The target was 2,4-dihydroxyhept-2-ene-1,7-dioic acid aldolase from Alphaproteobacteria, possibly represented here by a single domain. Its binding site was a mostly helical surface of histidines, phenylalanines and positively charged side chains, bordered by a short loop.

Target sequence: MPTATASYQTENGRRYLIQLCKHFAHKIDVEYDAEHGGNGRCSFGPAAAKMSADDTGIRFALSAPDEESLDRGKGVIESHLVRFAFREKLERLDWKSAEPA

Starting sequence of the 92-residue minibinder: GNQEILKQFQAVLDKVPEDPLGAVKEFFDVVDKNLDSVIAQAKAQGVKDVPKLMKEVEKLSGMFAKGEDLEEVVDETLLFMVLFAYVFSGTL

Here is the predicted structure of the unmutated complex.
Amino acid sequence: MPTATASYQTENGRRYLIQLCKHFAHKIDVEYDAEHGGNGRCSFGPAAAKMSADDTGIRFALSAPDEESLDRGKGVIESHLVRFAFREKLERLDWKSAEPA
Amino acid sequence: GNQEILKQFQAVLDKVPEDPLGAVKEFFDVVDKNLDSVIAQAKAQGVKDVPKLMKEVEKLSGMFAKGEDLEEVVDETLLFMVLFAYVFSGTL
């Protein structure tokens, strides 16, 4: 199963996680820590997303049944985070394929 | 039509880095001018509980008009700017 991860170093990681999850909850089911912004998860069609954050950053883990669905999930997360992180001028995330164990 | 409204929301989003408060003001103007279309398109795109969503937008508009918590208003309104841009583009 295709997988990818990305991280972004920022003191605003918890806030960005809340912003992302609150935004996505208007259209899809999202489970997240609305008070502290530590963890979140949801699905973008066939792609599954897990998010974690703290005062040092925010991390994303995606899995999908195929590369096309995985790439769409990357695009959704990245495009939204870039908008929310406008004050820090984030331009992109560095996505890495998850290695087999 | 929807393409014209999409262009307006995209212009609002492009304004945010340079003039976030101006973008918020313009966002509310676009919503007010196109209210029926915004509601209809949000429902068509599967946005959950559109009446509740629009009440939240109205609350932010009130906070903005009163000058209350403007940093929070920018961040919360940005969520709706992004949502409506995607609603009118036909994508998530």

All structures and binding effects described here, however plausible, were computed rather than measured. Each mutant was made from, and compared with, the best design so far, called the parent sequence.

## Mutant 1: Phe80Tyr and Val82Leu

Swapping in Phe80Tyr and Val82Leu, both in helix 4, gave a stronger predicted binder. Where phenylalanine had only grazed target His26, tyrosine rested against it. Valine had contacted target His23 and Arg83, while the longer leucine reached His80, Arg83 and Phe84. Elsewhere, binder Pro20 met target Phe86, and binder Tyr86 lost its hydrogen bond to target Ser79. Fuller packing probably helped, though neither mutation could be credited alone. Both were carried forward.

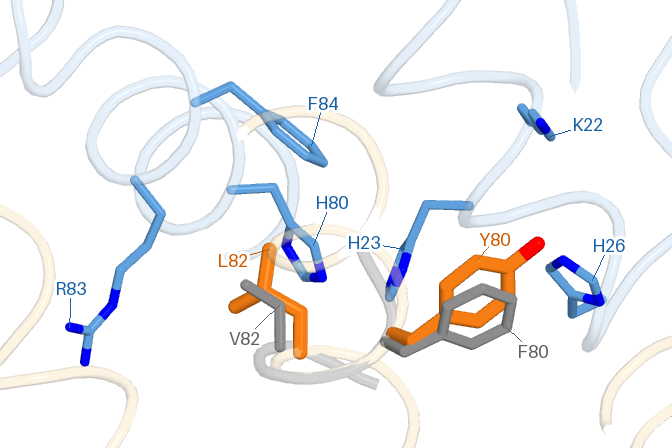
Val82Leu and Phe80Tyr beside target Lys22, His23, His26, His80, Arg83 and Phe84, with old side chains gray, new ones orange and target residues blue. The close-ups each come from a single predicted structure, whose polar contacts are dashed; the discussion ignores those that don't recur across predictions.

## Mutant 2: Glu56Ile and Glu76Tyr

The prediction for Glu56Ile with Glu76Tyr was strongly unfavorable. In the parent, Glu56 in helix 3 had brushed target His26, and Glu76 in helix 4 had formed a salt bridge with target Lys22. The mutant could not be placed reliably on the target, so its contacts were unknown. Losing the charge pair was a plausible cause, and both glutamates were retained.

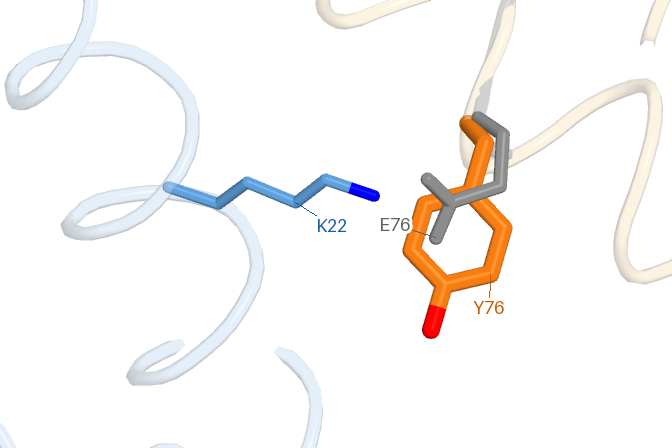
Glu76Tyr near target Lys22, overlaid on the parent's pose.

## Mutant 3: Val47Asn and Val74Lys

When the binder carried Val47Asn and Val74Lys, its predicted affinity fell sharply. Loop residue Val47 had scarcely reached target His26, whereas Val74 in helix 4 had lain against target Phe86. No trustworthy complex emerged, but lysine may have been a poor substitute at a nonpolar contact near the target's positive Arg87. The pair was dropped.

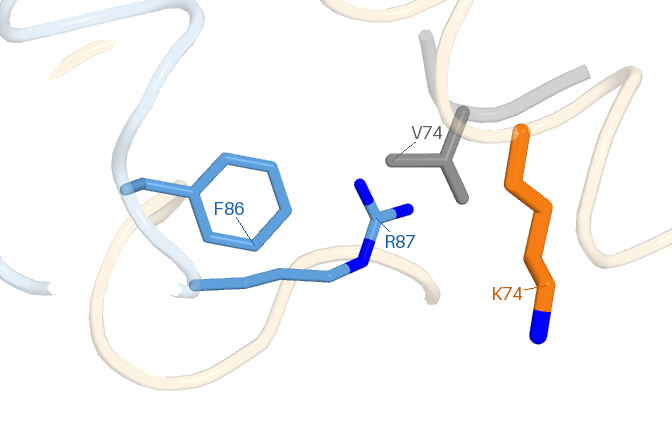
Val74Lys near target Phe86 and Arg87, overlaid on the parent's pose.

## Mutant 4: Val47Ser and Leu83Ser

What Val47Ser and Leu83Ser did to modelled binding was weaken it. Loop position 47 remained marginal to target His26. In helix 4, Leu83 had covered target His23, His26 and Lys27, while serine hydrogen-bonded to the two histidines. Those bonds apparently did not repay the lost packing, and neither mutation was kept.

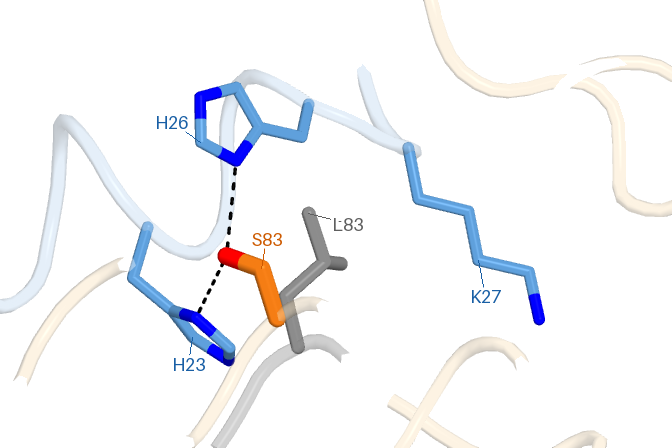
Leu83Ser with target His23, His26 and Lys27.

## Mutant 5: Leu79Ile

The short version for Leu79Ile was better predicted binding. This helix 4 leucine had contacted target Lys22, His23 and Phe84, with a backbone hydrogen bond to His23. Isoleucine preserved all of these and added target Gln19. Since the two side chains are isomers, the gain probably came from shape, with branching nearer the backbone fitting better. Ile79 joined the parent sequence.

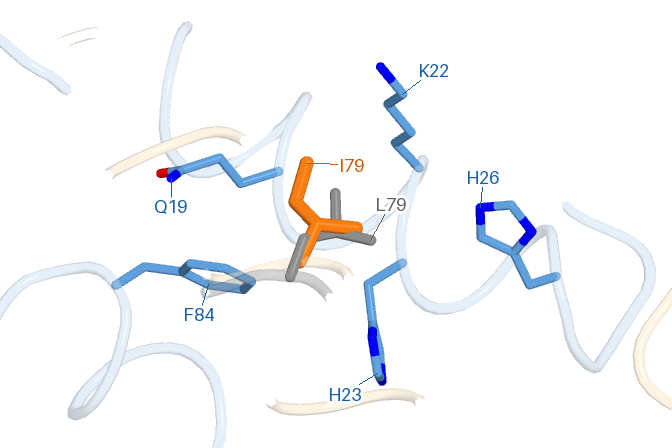
Leu79Ile among target Gln19, Lys22, His23, His26 and Phe84.

## Mutant 6: Ser89Ala

Applied to this binder, Ser89Ala was predicted to be neutral. Neither residue at this helix 4 position made lasting contact with the target, so the hydroxyl seemed dispensable. Some contacts shifted elsewhere without evident net effect, and the parent kept serine.

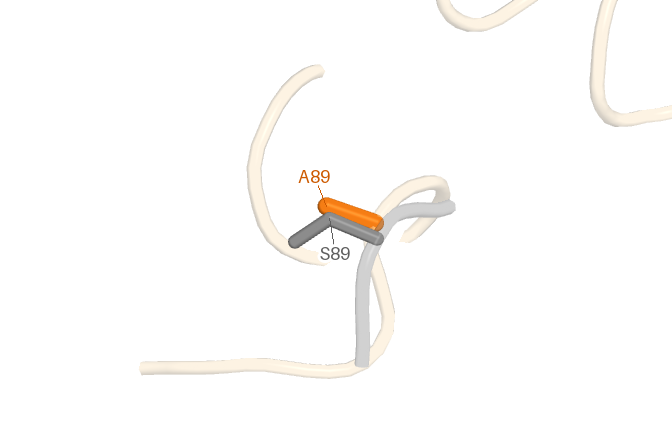
Ser89Ala, with no target residue close enough to draw.

## Mutant 7: Leu13Gln and Leu53Thr

Introducing Leu13Gln and Leu53Thr left predicted binding about equally good. In helix 1, glutamine preserved leucine's packing and backbone hydrogen bond with target Arg83, and also bonded to it through its side chain. In helix 3, threonine met target His26 as leucine had. Both positions seemed to tolerate polar residues that maintained contact, but neither mutation was adopted.

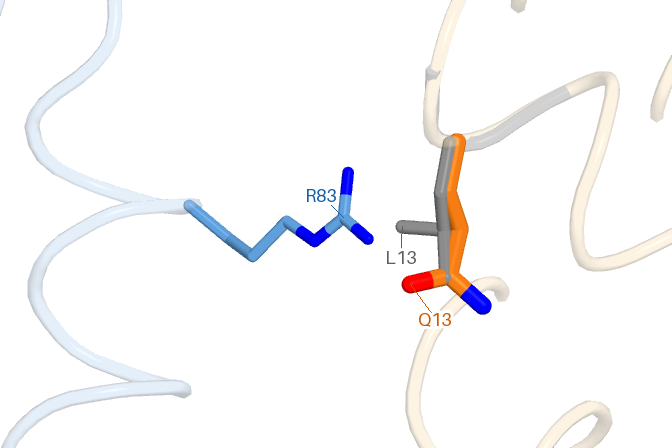
Leu13Gln beside target Arg83.

## Mutant 8: Asp14Glu

For Asp14Glu, the computed verdict was no appreciable effect. Either acid formed a salt bridge from helix 1 to target Arg83, suggesting that the flexible arginine could accommodate the extra methylene. Aspartate stayed.

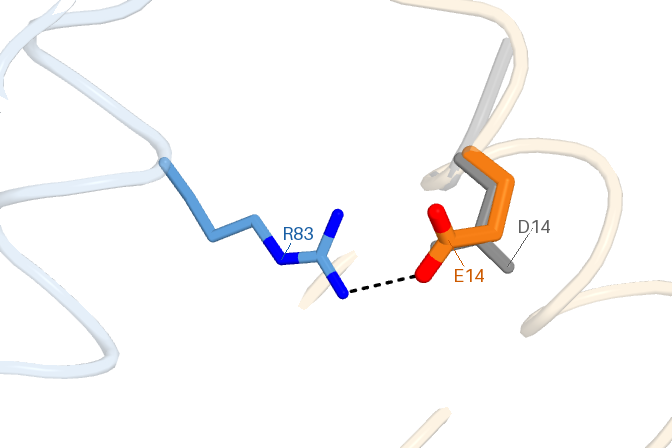
Asp14Glu beside target Arg83.

## Mutant 9: Lys48Glu and Ile79Phe

With Lys48Glu and Ile79Phe, the binder's expected affinity fell steeply. Loop residue Lys48 had packed against target His26 and Ile28, hydrogen-bonded to their backbones and formed a salt bridge with Asp29. Glutamate held none of these contacts, plausibly because Asp29 repelled it. In helix 4, phenylalanine retained target Lys22 and His23 but lost Gln19, Phe84 and the backbone hydrogen bond. Either mutation could have been costly, and both were discarded.

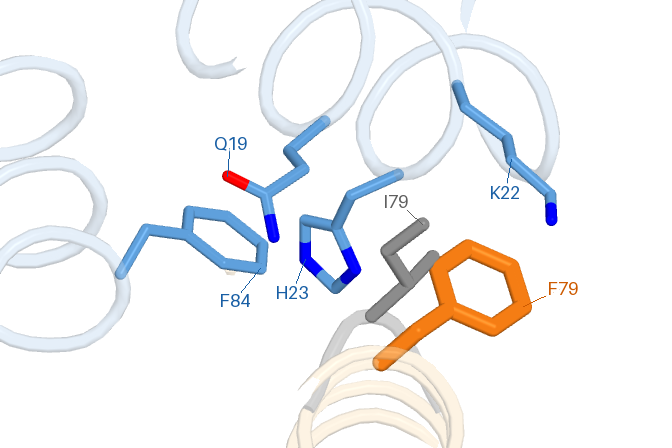
Ile79Phe with target Gln19, Lys22, His23 and Phe84.

## Mutant 10: Leu82Phe and Tyr86Met

The computed effect of Leu82Phe and Tyr86Met, both in helix 4, was to weaken binding. Phenylalanine kept target His80 and Arg83 and gained His23 and Ser79, but lost Phe84. Tyrosine had leaned on target Lys27, whereas methionine only skimmed His23 and His80. Of the residues tried at binder position 82, only leucine reached target Phe84, which may have mattered, although the two mutations were not separated. The parent stood.

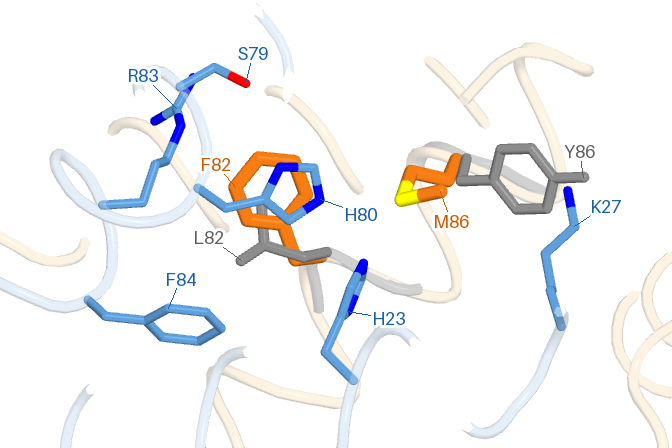
Leu82Phe and Tyr86Met with target His23, Lys27, Ser79, His80, Arg83 and Phe84.

## Mutant 11: Gly1Ser and Leu53Met

In short, Gly1Ser with Leu53Met brought no real change in predicted binding. The binder's first residue had no stable target contact in either form. In helix 3, the similarly nonpolar methionine took over leucine's contact with target His26. Neither was carried forward.

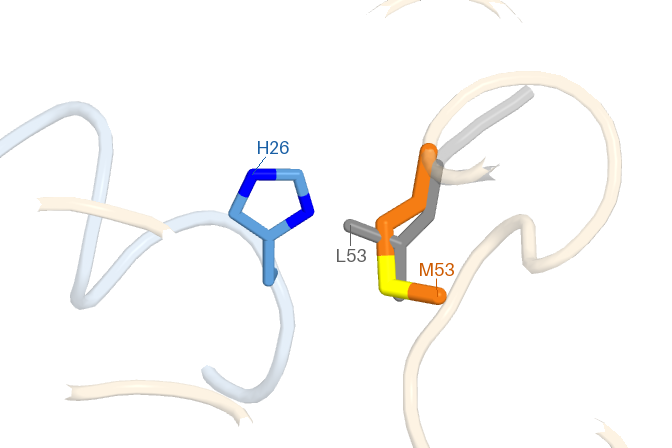
Leu53Met beside target His26.

## Mutant 12: Val74Ile

In this binder, Val74Ile was modelled as neutral. Both branched, nonpolar residues sat against target Phe86 from helix 4. Binder Glu71 gained a salt bridge with target Arg87 while some histidine packing was lost, perhaps an even trade. Valine remained.

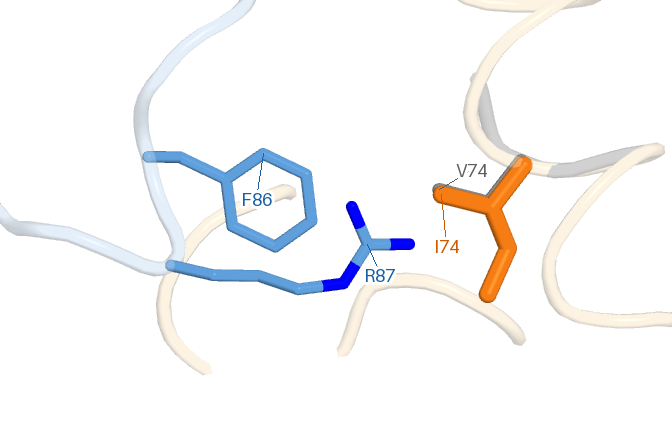
Val74Ile with target Phe86 and Arg87.

## Mutant 13: Leu78Asp and Tyr80His

Putting Leu78Asp and Tyr80His into helix 4 produced a weaker predicted binder. Leucine had spanned target Phe84 and Phe86, but aspartate reached only Phe84. The new histidine made only glancing contact with target His26, where tyrosine had packed. Reduced packing and a charge beside nonpolar rings were likely costs, and the pair was set aside.

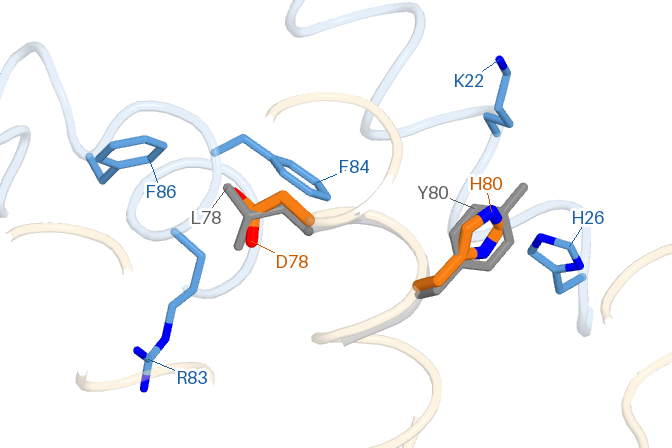
Leu78Asp and Tyr80His with target Lys22, His26, Arg83, Phe84 and Phe86.

## Mutant 14: Lys48Glu and Glu76Lys

Against this target, Lys48Glu with Glu76Lys was computed to be highly unfavorable. The original loop and helix 4 residues had paired with target Asp29 and Lys22, respectively. The mutant's binding geometry was uncertain, but in the parent's arrangement both reversals would have brought like charges together. The parent sequence was unchanged.

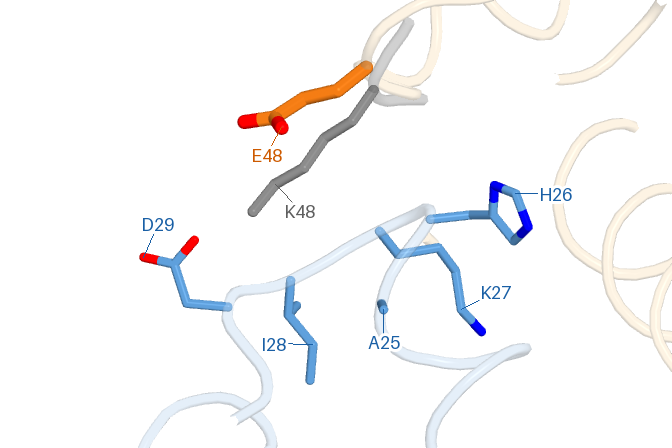
Lys48Glu near target Ala25 through Asp29, overlaid on the parent's pose.

## Mutant 15: Leu83Phe

Once the binder carried Leu83Phe, its modelled affinity fell. The ring in helix 4 still touched target His23 and His26 but missed Lys27, and binder Lys48 lost its packing against target Ile28. A new hydrogen bond from binder Glu56 to target His26 apparently did not compensate. Together with the serine mutant, this suggested that leucine's size and shape suited the position, and it was retained.

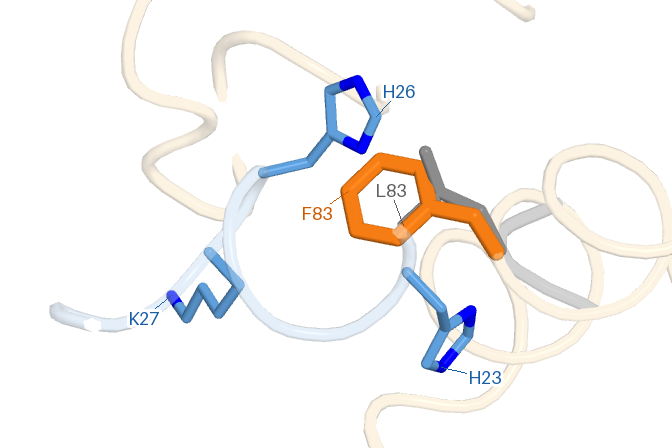
Leu83Phe with target His23, His26 and Lys27.

## Mutant 16: Leu13Phe

What Leu13Phe did was weaken predicted binding. Phenylalanine in helix 1 still lay against target Arg83, but the backbone hydrogen bond disappeared, as did binder Asp14's salt bridge to that arginine. Because glutamine had been tolerated here, the rigid ring's bulk was the likely problem. The parent kept leucine.

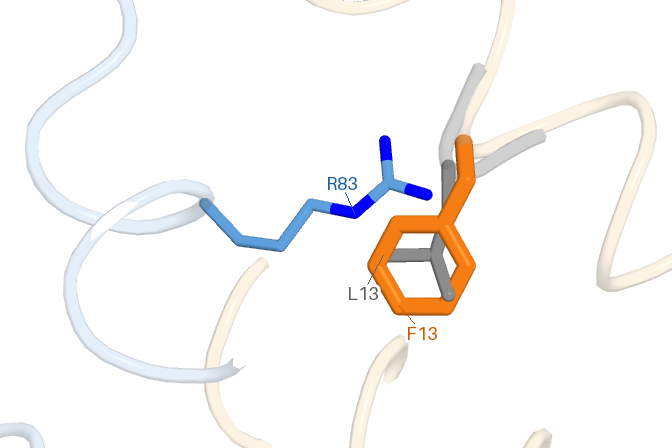
Leu13Phe beside target Arg83.

## Mutant 17: Leu92Asp

For Leu92Asp, the prediction came down to little or no change. The binder's terminal leucine had rested on target Val76 and His80, while aspartate only brushed Lys27 and Val76. Packing at a presumably mobile chain end may have been worth little. The mutation was not kept.

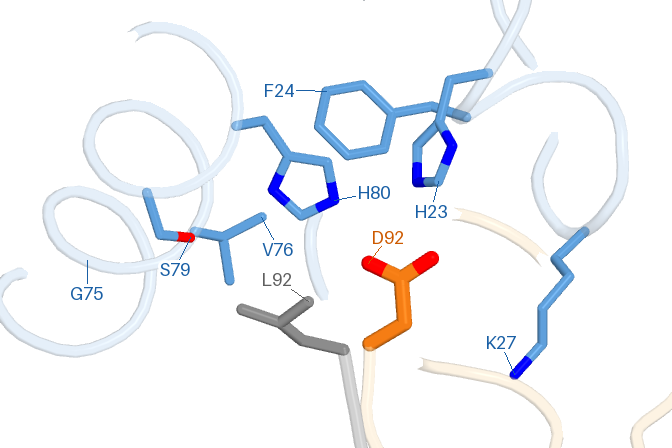
Leu92Asp near target residues including Lys27, Val76 and His80.

## Mutant 18: Lys48Arg

Applied to the parent sequence, Lys48Arg was predicted to be neutral. Arginine preserved the loop's hydrogen bonds to target His26 and Ile28 and its salt bridge with Asp29. It added packing against target Lys27 and Asp29, while binder Leu53 lost touch with His26. Either long, positive side chain seemed to serve, and lysine stayed.

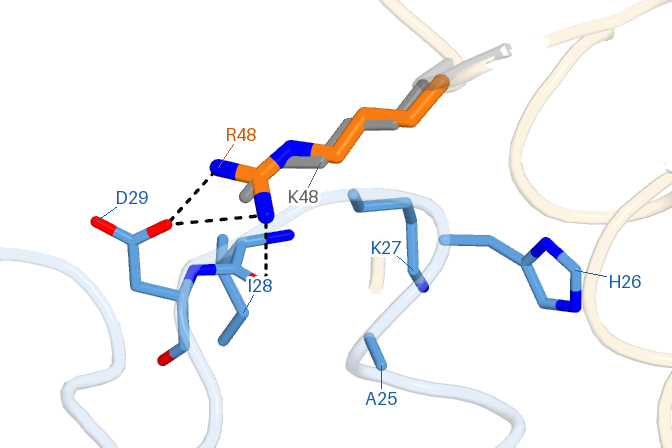
Lys48Arg with target Ala25 through Asp29.

## The resulting design and the target's preferences

The best design combined Leu79Ile, Phe80Tyr and Val82Leu. Its interface was modelled with confidence, and its predicted binding was far better than that of the starting design.

Final sequence: GNQEILKQFQAVLDKVPEDPLGAVKEFFDVVDKNLDSVIAQAKAQGVKDVPKLMKEVEKLSGMFAKGEDLEEVVDETLIYMLLFAYVFSGTL

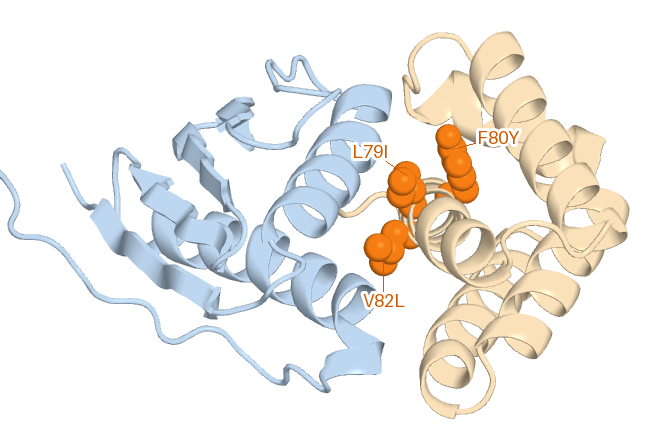
The whole final complex, with the target pale blue, the binder pale orange and side chains that differ from the start as orange spheres.

The predictions favored a largely nonpolar face on binder helix 4. Val74 and Leu78 covered target Phe86, while Leu78, Ile79 and Leu82 gathered around target Phe84. Binder Leu83 lay across target His23, His26 and Lys27, with the binder's aromatic Tyr80 also meeting His26. Medium-sized aliphatic side chains fared best at binder positions 79, 82 and 83.

Around that face, the models favored complementary charges: lysine or arginine at binder position 48 for target Asp29, and acids at binder positions 14, 75 and 76. These acids paired, in order, with target Arg83, with Arg15 and Arg87, and with Lys22, although position 75 was never varied. Binder positions 1, 53, 89 and 92 tolerated the substitutions tried.

The predictions disfavored phenylalanine at binder positions 13 and 83. Less directly, through paired mutations, they also argued against phenylalanine at 79 or 82, serine at 83, charged residues at 74 or 78, and giving up the matching charge at 48 or 76.